Shaping a minibinder against ADP-ribosylation factor

We start with a minibinder of 64 residues and three helices. Its third helix lies across helices and strands of the target, the small GTPase ADP-ribosylation factor, while its second helix adds contacts from the side. Every structure here, and the effect of every sequence change, comes from computational prediction rather than measurement.

Here is the target: MGNVFANLFKGLFGKKEMRILMVGLDAAGKTTILYKLKLGEIVTTIPTIGFNVETVEYKNISFTVWDVGGQDKIRPLWRHYFQNTQGLIFVVDSNDRERIGEAKEELMRMLAEDELRDAVLLIFANKQDLPNAMNAAEITDKLGLHSLRNRNWYIQATCATSGDGLYEGLDWLSNQLKNQK

And here is the starting design: SPREEYRREEEESIRTLREIGADEEEIEELRQLFEQYRNASEETRTIFLIIVKFFLKLLKILAQ

Folding the sequences together gives this model.
């Protein structure tokens, strides 16, 4: 009799889920990646304060996207999504030298959260097809990625509209998540 | 050819999903998803395949 409850609880609590967050400043190219996915149901939250969250779920995988930056009053809502997050994808517009400092500030603020302490970090240096885009080395310097301690991170140059670089970045991320298992 | 490569990727993806333990209804859902993108632009098909492979790889990790 007790084994029925034990087996039920193992089924409900022993099954791992995987949560991946994809964030970055608006217009960095995140939605191009997300909208080409039709594997699962999109769950959209449109808060009265302009916090737009899009989630693609497929079985036990959750992939959630939102814009960082802007209104400070919506930041407490972000912590809900940080819980149980295994991977963080930060998308940067490589051609936007004016906002790269803001991107750094938002990234470092997120990485300071305890809930993201163990998350693997993938940086997509997007829009590399543009002639004046910063290369990955320059973005690494401007985001201060070499100063990160005890953080598993990688930067990948991408063009989200063509798909260039996406496989390489996502392959790295999945391999790191496999090693954490 | 691009059509042969897409079919090959579909077959590999289905094989992977079966290996993970998906039932035939779930396999059919994946087939329908591949059919939905069969005539999409080359760029859209490329990104679709990259993302399907990513999700299947994550599912395989979770199934272990």
């Amino acid at each position: 009799m007790g084994n029925v409850f034990a087996n039920l609880f193992k089924g409900l609590f022993g099954k791992k889920e995987m949560r991946i967050l994809m964030v970055g400043l608006d217009a960095a190219g995140k939605t191009t990646i997300l909208y080409k996915l039709k594997l699962g149901e999109i769950v959209t939250t449109i808060p009265t304060i302009g916090f737009n969250v899009e989630t693609v779920e497929y079985k036990n995988i959750s992939f959630t996207v939102w814009d960082v930056g802007g209104q400070d009053k919506i930041r407490p809502l972000w912590r809900h999504y940080f819980q149980n997050t295994q991977g963080l994808i930060f998308v940067v517009d490589s051609n936007d030298r004016e906002r790269i400092g803001e991107a750094k500030e938002e990234l470092m603020r997120m990485l300071a959260e305890d809930e993201l302490r163990d998350a693997v970090l993938l940086i997509f240096a997007n829009k590399q097809d543009l002639p004046n885009a910063m290369n990955a080395a320059e973005i690494t310097d401007k985001l201060g990625l070499h100063s990160l301690r005890n953080r598993n991170w990688y930067i990948q140059a991408t063009c989200a509209t063509s798909g260039d670089g996406l496989y390489e970045g996502l392959d790295w991320l999945s391999n790191q998540l496999k090693n954490q298992k | 050819s691009p059509r042969e490569e897409y079919r090959r990727e579909e077959e590999e993806s289905i094989r992977t999903l079966r290996e993970i333990g998906a039932d035939e209804e779930e396999i059919e859902e994946l087939r329908q998803l591949f059919e939905q993108y069969r005539n999409a632009s080359e760029e859209t098909r490329t990104i679709f395949l990259i993302i399907v492979k990513f999700f299947l790889k994550l599912l395989k990790i979770l199934a272990q």

Along the binder's third helix, Ile47, Ile50, Ile51, Phe54, Phe55 and Leu58 form a nonpolar stripe, covering target residues such as Leu37, Ile61, Phe63, Leu166 and Leu170. Beside it, binder Lys57 makes a salt bridge with target Asp171. We build each candidate from the best design so far, called the reference, and compare it with that design. Substitutions are always in the binder.

We begin with L58I+I61K+L62E, at the end of the third helix. Binder Leu58 touches target Met18, Ile61 and Ser174, the binder's own Ile61 meets the target's C-terminal end, and Leu62 lies around target Met18 and Asn60. The modelled interface deteriorates sharply, and the binder can no longer be placed reliably. Putting two charges on a packing surface is a plausible cause, although we cannot separate the three substitutions.

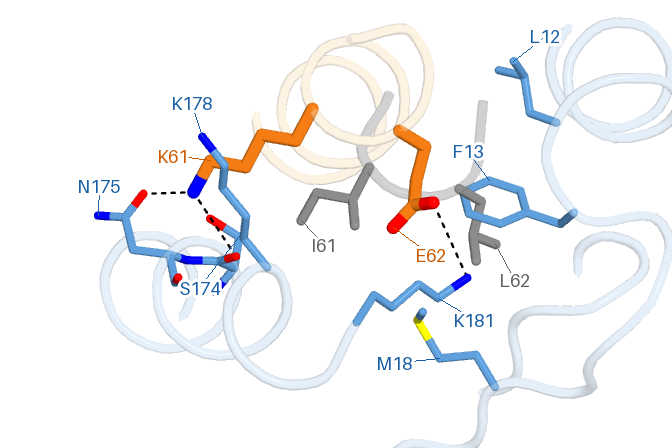
L62E and I61K near target Met18, Lys178 and Lys181, with old side chains in gray, new ones in orange and target residues in blue. Throughout, dashed lines are the polar contacts of just the one model drawn; a bond that most other predictions lack is treated as absent in the text.

Next is L59E, at a leucine resting against target Tyr58, Lys59 and Ile61. The modelled interface improves, and this candidate becomes the reference. Glutamate keeps those neighbours and adds a hydrogen bond to the backbone of target Asn60, which suggests that this loop suits a side chain with a polar tip. The whole binder also shifts, gaining contacts near the target's N-terminus and losing the salt bridge from binder Glu26 to target Lys59, so the benefit may not be purely local.

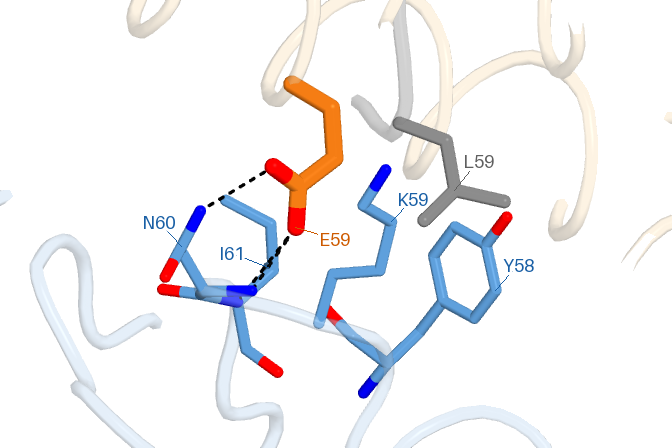
L59E beside target Tyr58, Lys59, Asn60 and Ile61.

With I20H+L30I+Q36A we move to the first two helices. The original residues only graze the target, at Lys59, at Leu8, and at Leu39 and Gly40, respectively. We see a large deterioration in the modelled interface, with no dependable placement. Such faint contacts do not explain it.

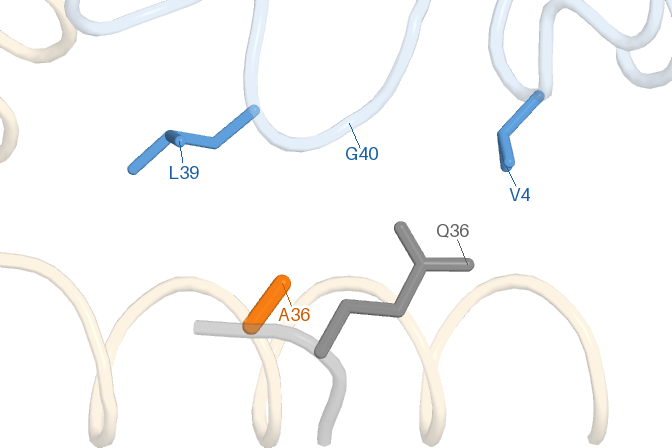
Q36A overlaid on the reference pose, near target Val4, Leu39 and Gly40.

Now take I61K alone, where the binder's isoleucine leans on target Lys178. The modelled interface deteriorates severely, leaving the binder's position uncertain. This time one substitution is responsible. Lysine probably gives up compact nonpolar packing while bringing a positive charge close to another.

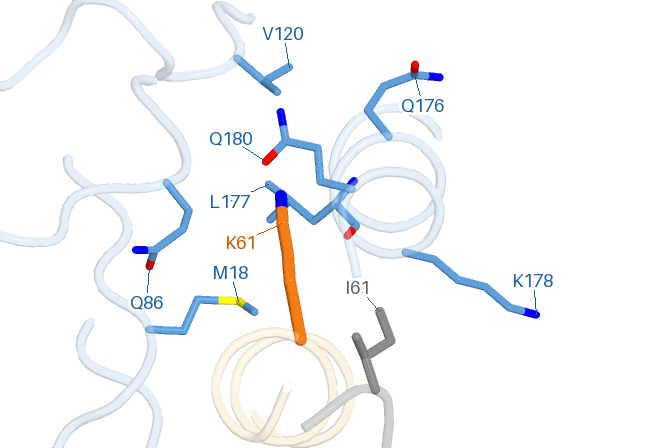
I61K overlaid on the reference pose, near target Met18, Leu177 and Lys178.

T44Q+L62F changes both ends of the third helix. Thr44 touches target Lys36, and Leu62 sits among target Glu17, Met18, Asn60 and Ile61. Here the modelled interface deteriorates greatly, and no trustworthy arrangement emerges. Both replacements are larger, so crowding at either end is possible.

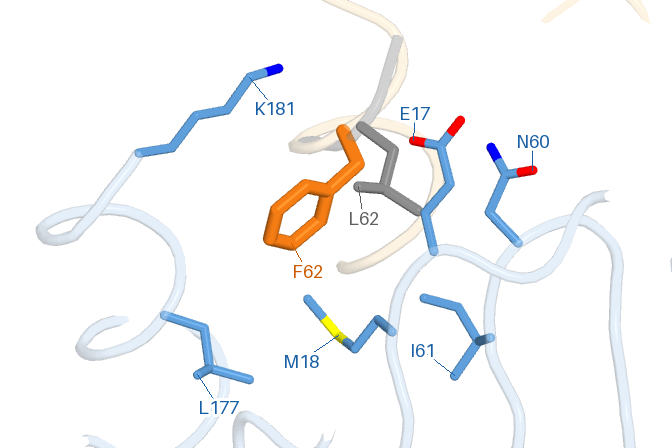
L62F with target Glu17, Met18, Asn60 and Ile61.

In L58V+E59L+L62A, all three original residues touch target Ile61. The leucines also cover target Met18, and the glutamate bonds to the backbone of target Asn60. The result is a steep deterioration of the modelled interface, without a credible pose. Since the starting design docked with leucine at position 59, suspicion falls more on the shortened side chains at 58 and 62, though removing the hydrogen bond may contribute.

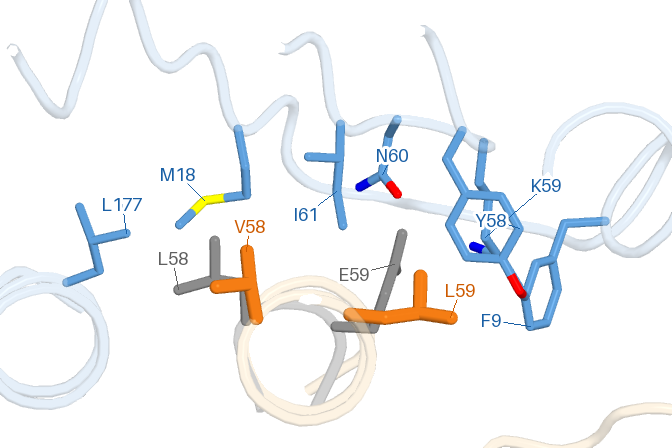
E59L and L58V near target Met18, Tyr58, Asn60 and Ile61.

Consider T46R+I47V, early in the third helix. Thr46 has no persistent partner, while Ile47 contacts target Lys36, Gly163 and Leu166. The modelled interface improves greatly, and we carry both substitutions forward. Arg46 forms a salt bridge with target Asp164 and a hydrogen bond to the backbone of target Ser162. Val47 still reaches target Lys36 and Leu166, and binder Leu33 picks up target Gly40 and Ile42. A long, positive side chain reaching an acidic loop is the likeliest explanation, but the valine may share the credit.

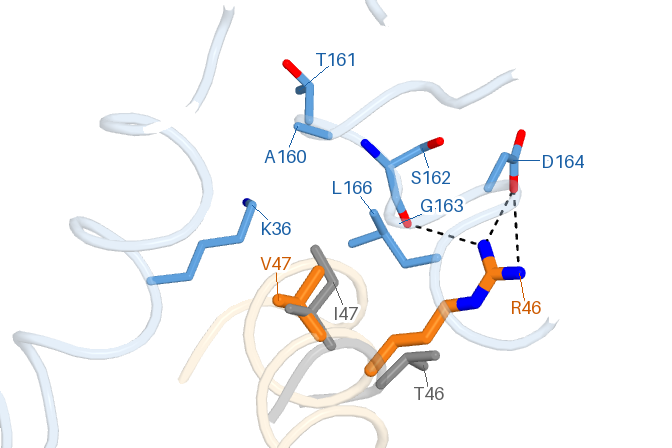
T46R and I47V with target Lys36, Ser162, Asp164 and Leu166.

A40W sits in the loop before the third helix, where alanine just brushes target Leu39. The modelled interface deteriorates. Tryptophan does settle against target Leu39 and Gly40, but binder Tyr37 loses its contact with that leucine and its hydrogen bonds to the backbone of target Lys36 and Leu37. The added bulk seems to displace interactions worth more than those it brings.

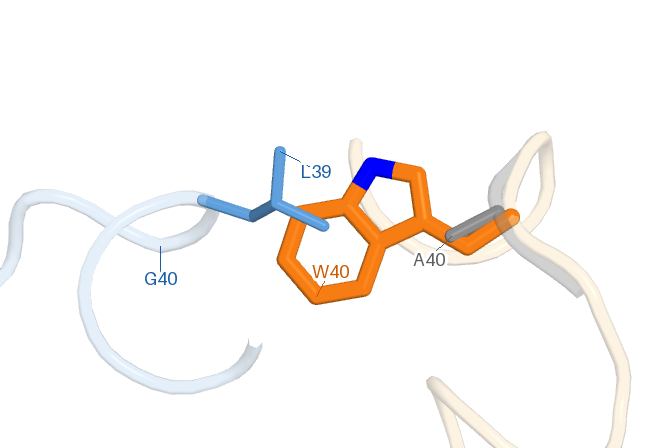
A40W beside target Leu39 and Gly40.

We turn to A22V+E29N+I61V. Ala22 lightly touches target Lys59, Glu29 skims the target's N-terminus, and binder Ile61 rests on target Lys178 and Lys181. With this candidate the modelled interface deteriorates markedly. Val22 and Asn29 make no lasting contact, Val61 lies against target Leu177 and Lys178, and binder Leu33 loses target Ile42. Contacts are also gained elsewhere, so these modest changes do not readily account for so large an effect.

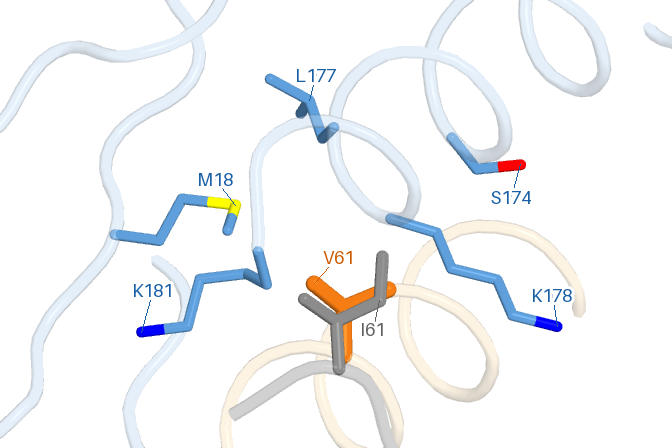
I61V near target Leu177, Lys178 and Lys181.

T44E+L58A replaces the threonine against target Lys36 and the leucine nestled among target Met18, Ile20, Ile61 and Ser174. A severe deterioration of the modelled interface follows, and the binder finds no reliable position. Alanine is probably too short to fill the leucine's mostly nonpolar site, although a cost from the glutamate cannot be excluded.

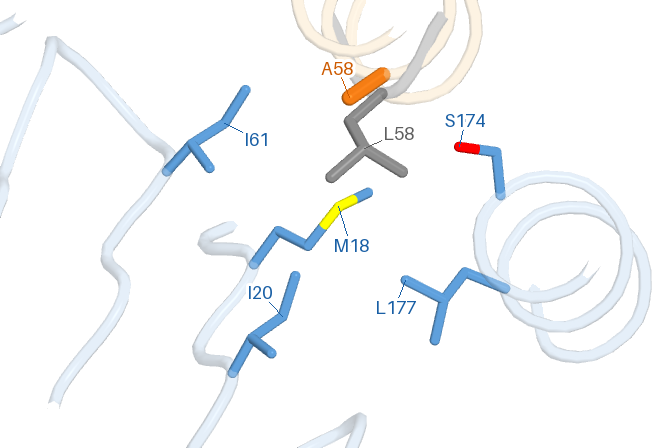
L58A among target Met18, Ile20, Ile61 and Ser174.

In I51F+L62S, Ile51 contacts target Leu37 in the middle of the interface, and Leu62 contacts target Met18, Asn60 and Ile61 at its end. The modelled interface deteriorates sharply, with no pose sure enough to read contacts from. Small, polar serine would plausibly forfeit the leucine's packing, but this candidate alone cannot tell the two substitutions apart.

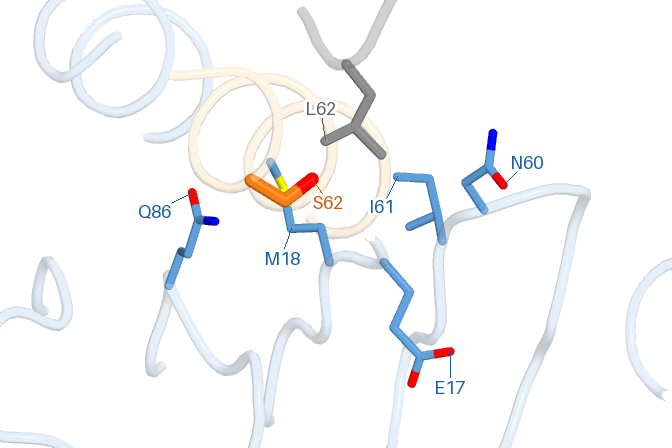
L62S overlaid on the reference pose, near target Glu17, Met18, Asn60 and Ile61.

E28R+E43D+I51F combines the same change at position 51 with different partners. Glu28 makes no regular contact, Glu43 touches target Ser162, and Ile51 touches target Leu37. The modelled interface improves, and all three substitutions enter the reference. Arg28 remains without a partner and Asp43 stays on target Ser162, while Phe51 now spans target Ile33, Leu37, Phe63 and Leu170. The ring appears to fill a hydrophobic pocket more fully, though its contribution is not isolated. This also makes L62S the stronger suspect in the previous candidate.

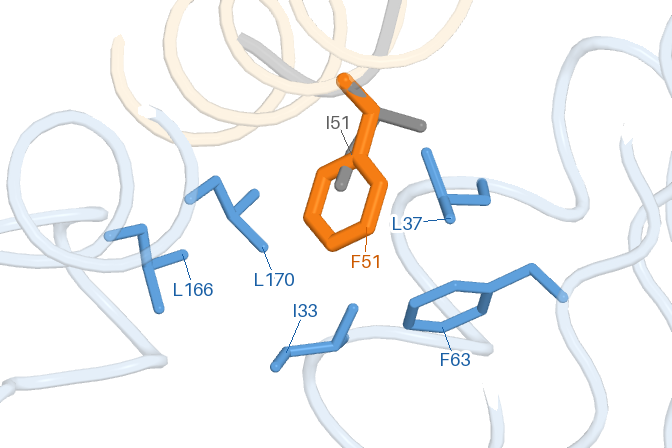
I51F among target Ile33, Leu37, Phe63, Leu166 and Leu170.

One helical turn away, V47W replaces a valine lying against target Lys36 and Leu166. The modelled interface deteriorates greatly. Tryptophan adds contacts with target Ile33 and Gly163 and a hydrogen bond to the backbone of target Ala160. Elsewhere, however, binder Leu17, Leu33 and Tyr37 each lose an interaction. The large ring may wedge the binder away from its other supports.

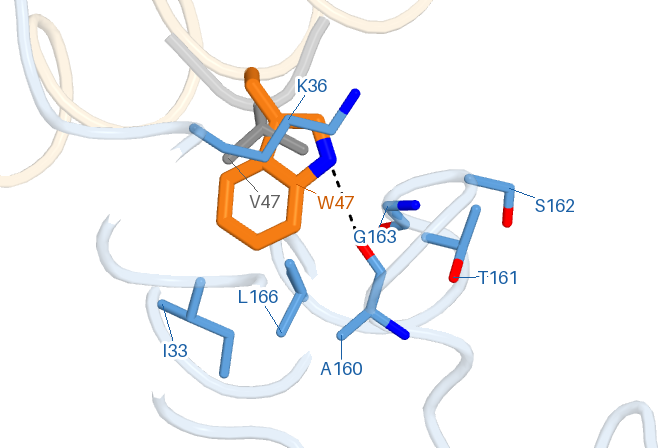
V47W with target Ile33, Lys36, Ala160, Gly163 and Leu166.

For F55V+Q64M, note that Phe55 covers target Val56, Tyr58, Ile61 and Phe63, whereas the terminal Gln64 has no settled contact. We get a deterioration in the modelled interface. Val55 reaches only target Tyr58 and Ile61, Met64 merely grazes target Lys178, and binder Leu33 and Tyr37 let go of target Gly40. Losing the broad aromatic cover over the target's strands is the more likely cause.

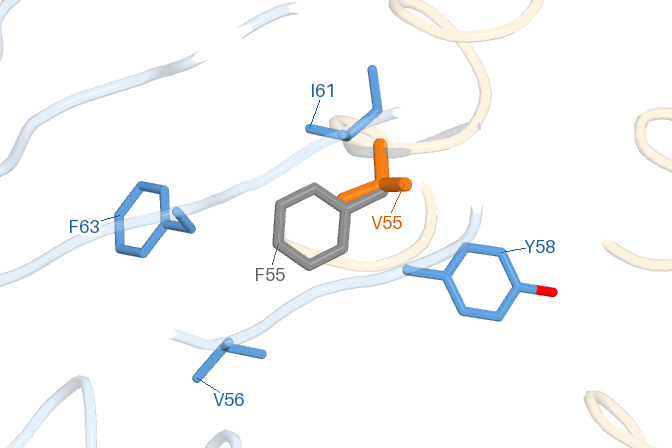
F55V against target Val56, Tyr58, Ile61 and Phe63.

L17I+Q36S+K53R makes one substitution in each helix. Leu17 rests on target Lys59, Gln36 brushes target Leu39 and Gly40, and Lys53 just reaches target Tyr167. The modelled interface deteriorates heavily, and the binder's placement becomes unreliable. The changes are chemically conservative, and these peripheral contacts offer no clear explanation.

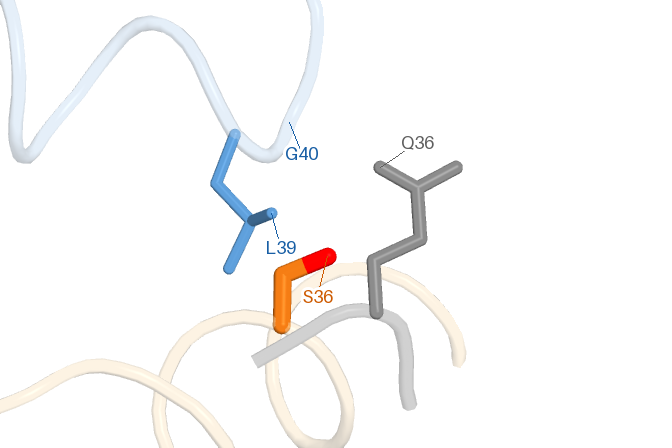
Q36S overlaid on the reference pose, beside target Leu39 and Gly40.

The best design overall therefore carries E28R+E43D+T46R+I47V+I51F+L59E. Its modelled interface is greatly improved over the start and is predicted with confidence.

Here is its sequence: SPREEYRREEEESIRTLREIGADEEEIRELRQLFEQYRNASEDTRRVFLIFVKFFLKLEKILAQ

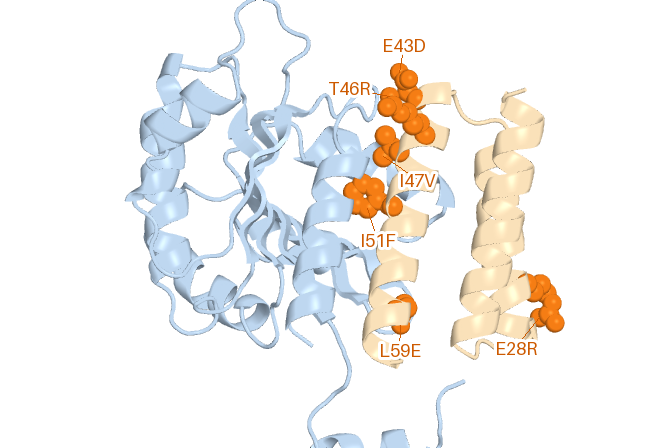
The final complex, with the target in pale blue, the binder in pale orange and side chains that differ from the start as orange spheres.

So what does this target want from a binder? The predictions favor a helix with a hydrophobic face whose side chains are sized to their sites. That means aromatic rings at binder positions 51, 54 and 55 around target Phe63, a compact aliphatic residue at 47, leucines at 58 and 62 near target Met18, and isoleucine at 61.

Around that face, the favored design has polar anchors. Binder Arg46 pairs with target Asp164, Lys57 with target Asp171, and Glu59 with the target loop at Asn60, while Tyr37 bonds to the target backbone from the second helix. The predictions argue against lysine at binder position 61 and against tryptophan at 40 or 47, where new contacts come at the expense of existing ones. With less certainty, because those substitutions came in combinations, they also argue against shrinking the side chains at 55, 58 and 62, or making 62 polar.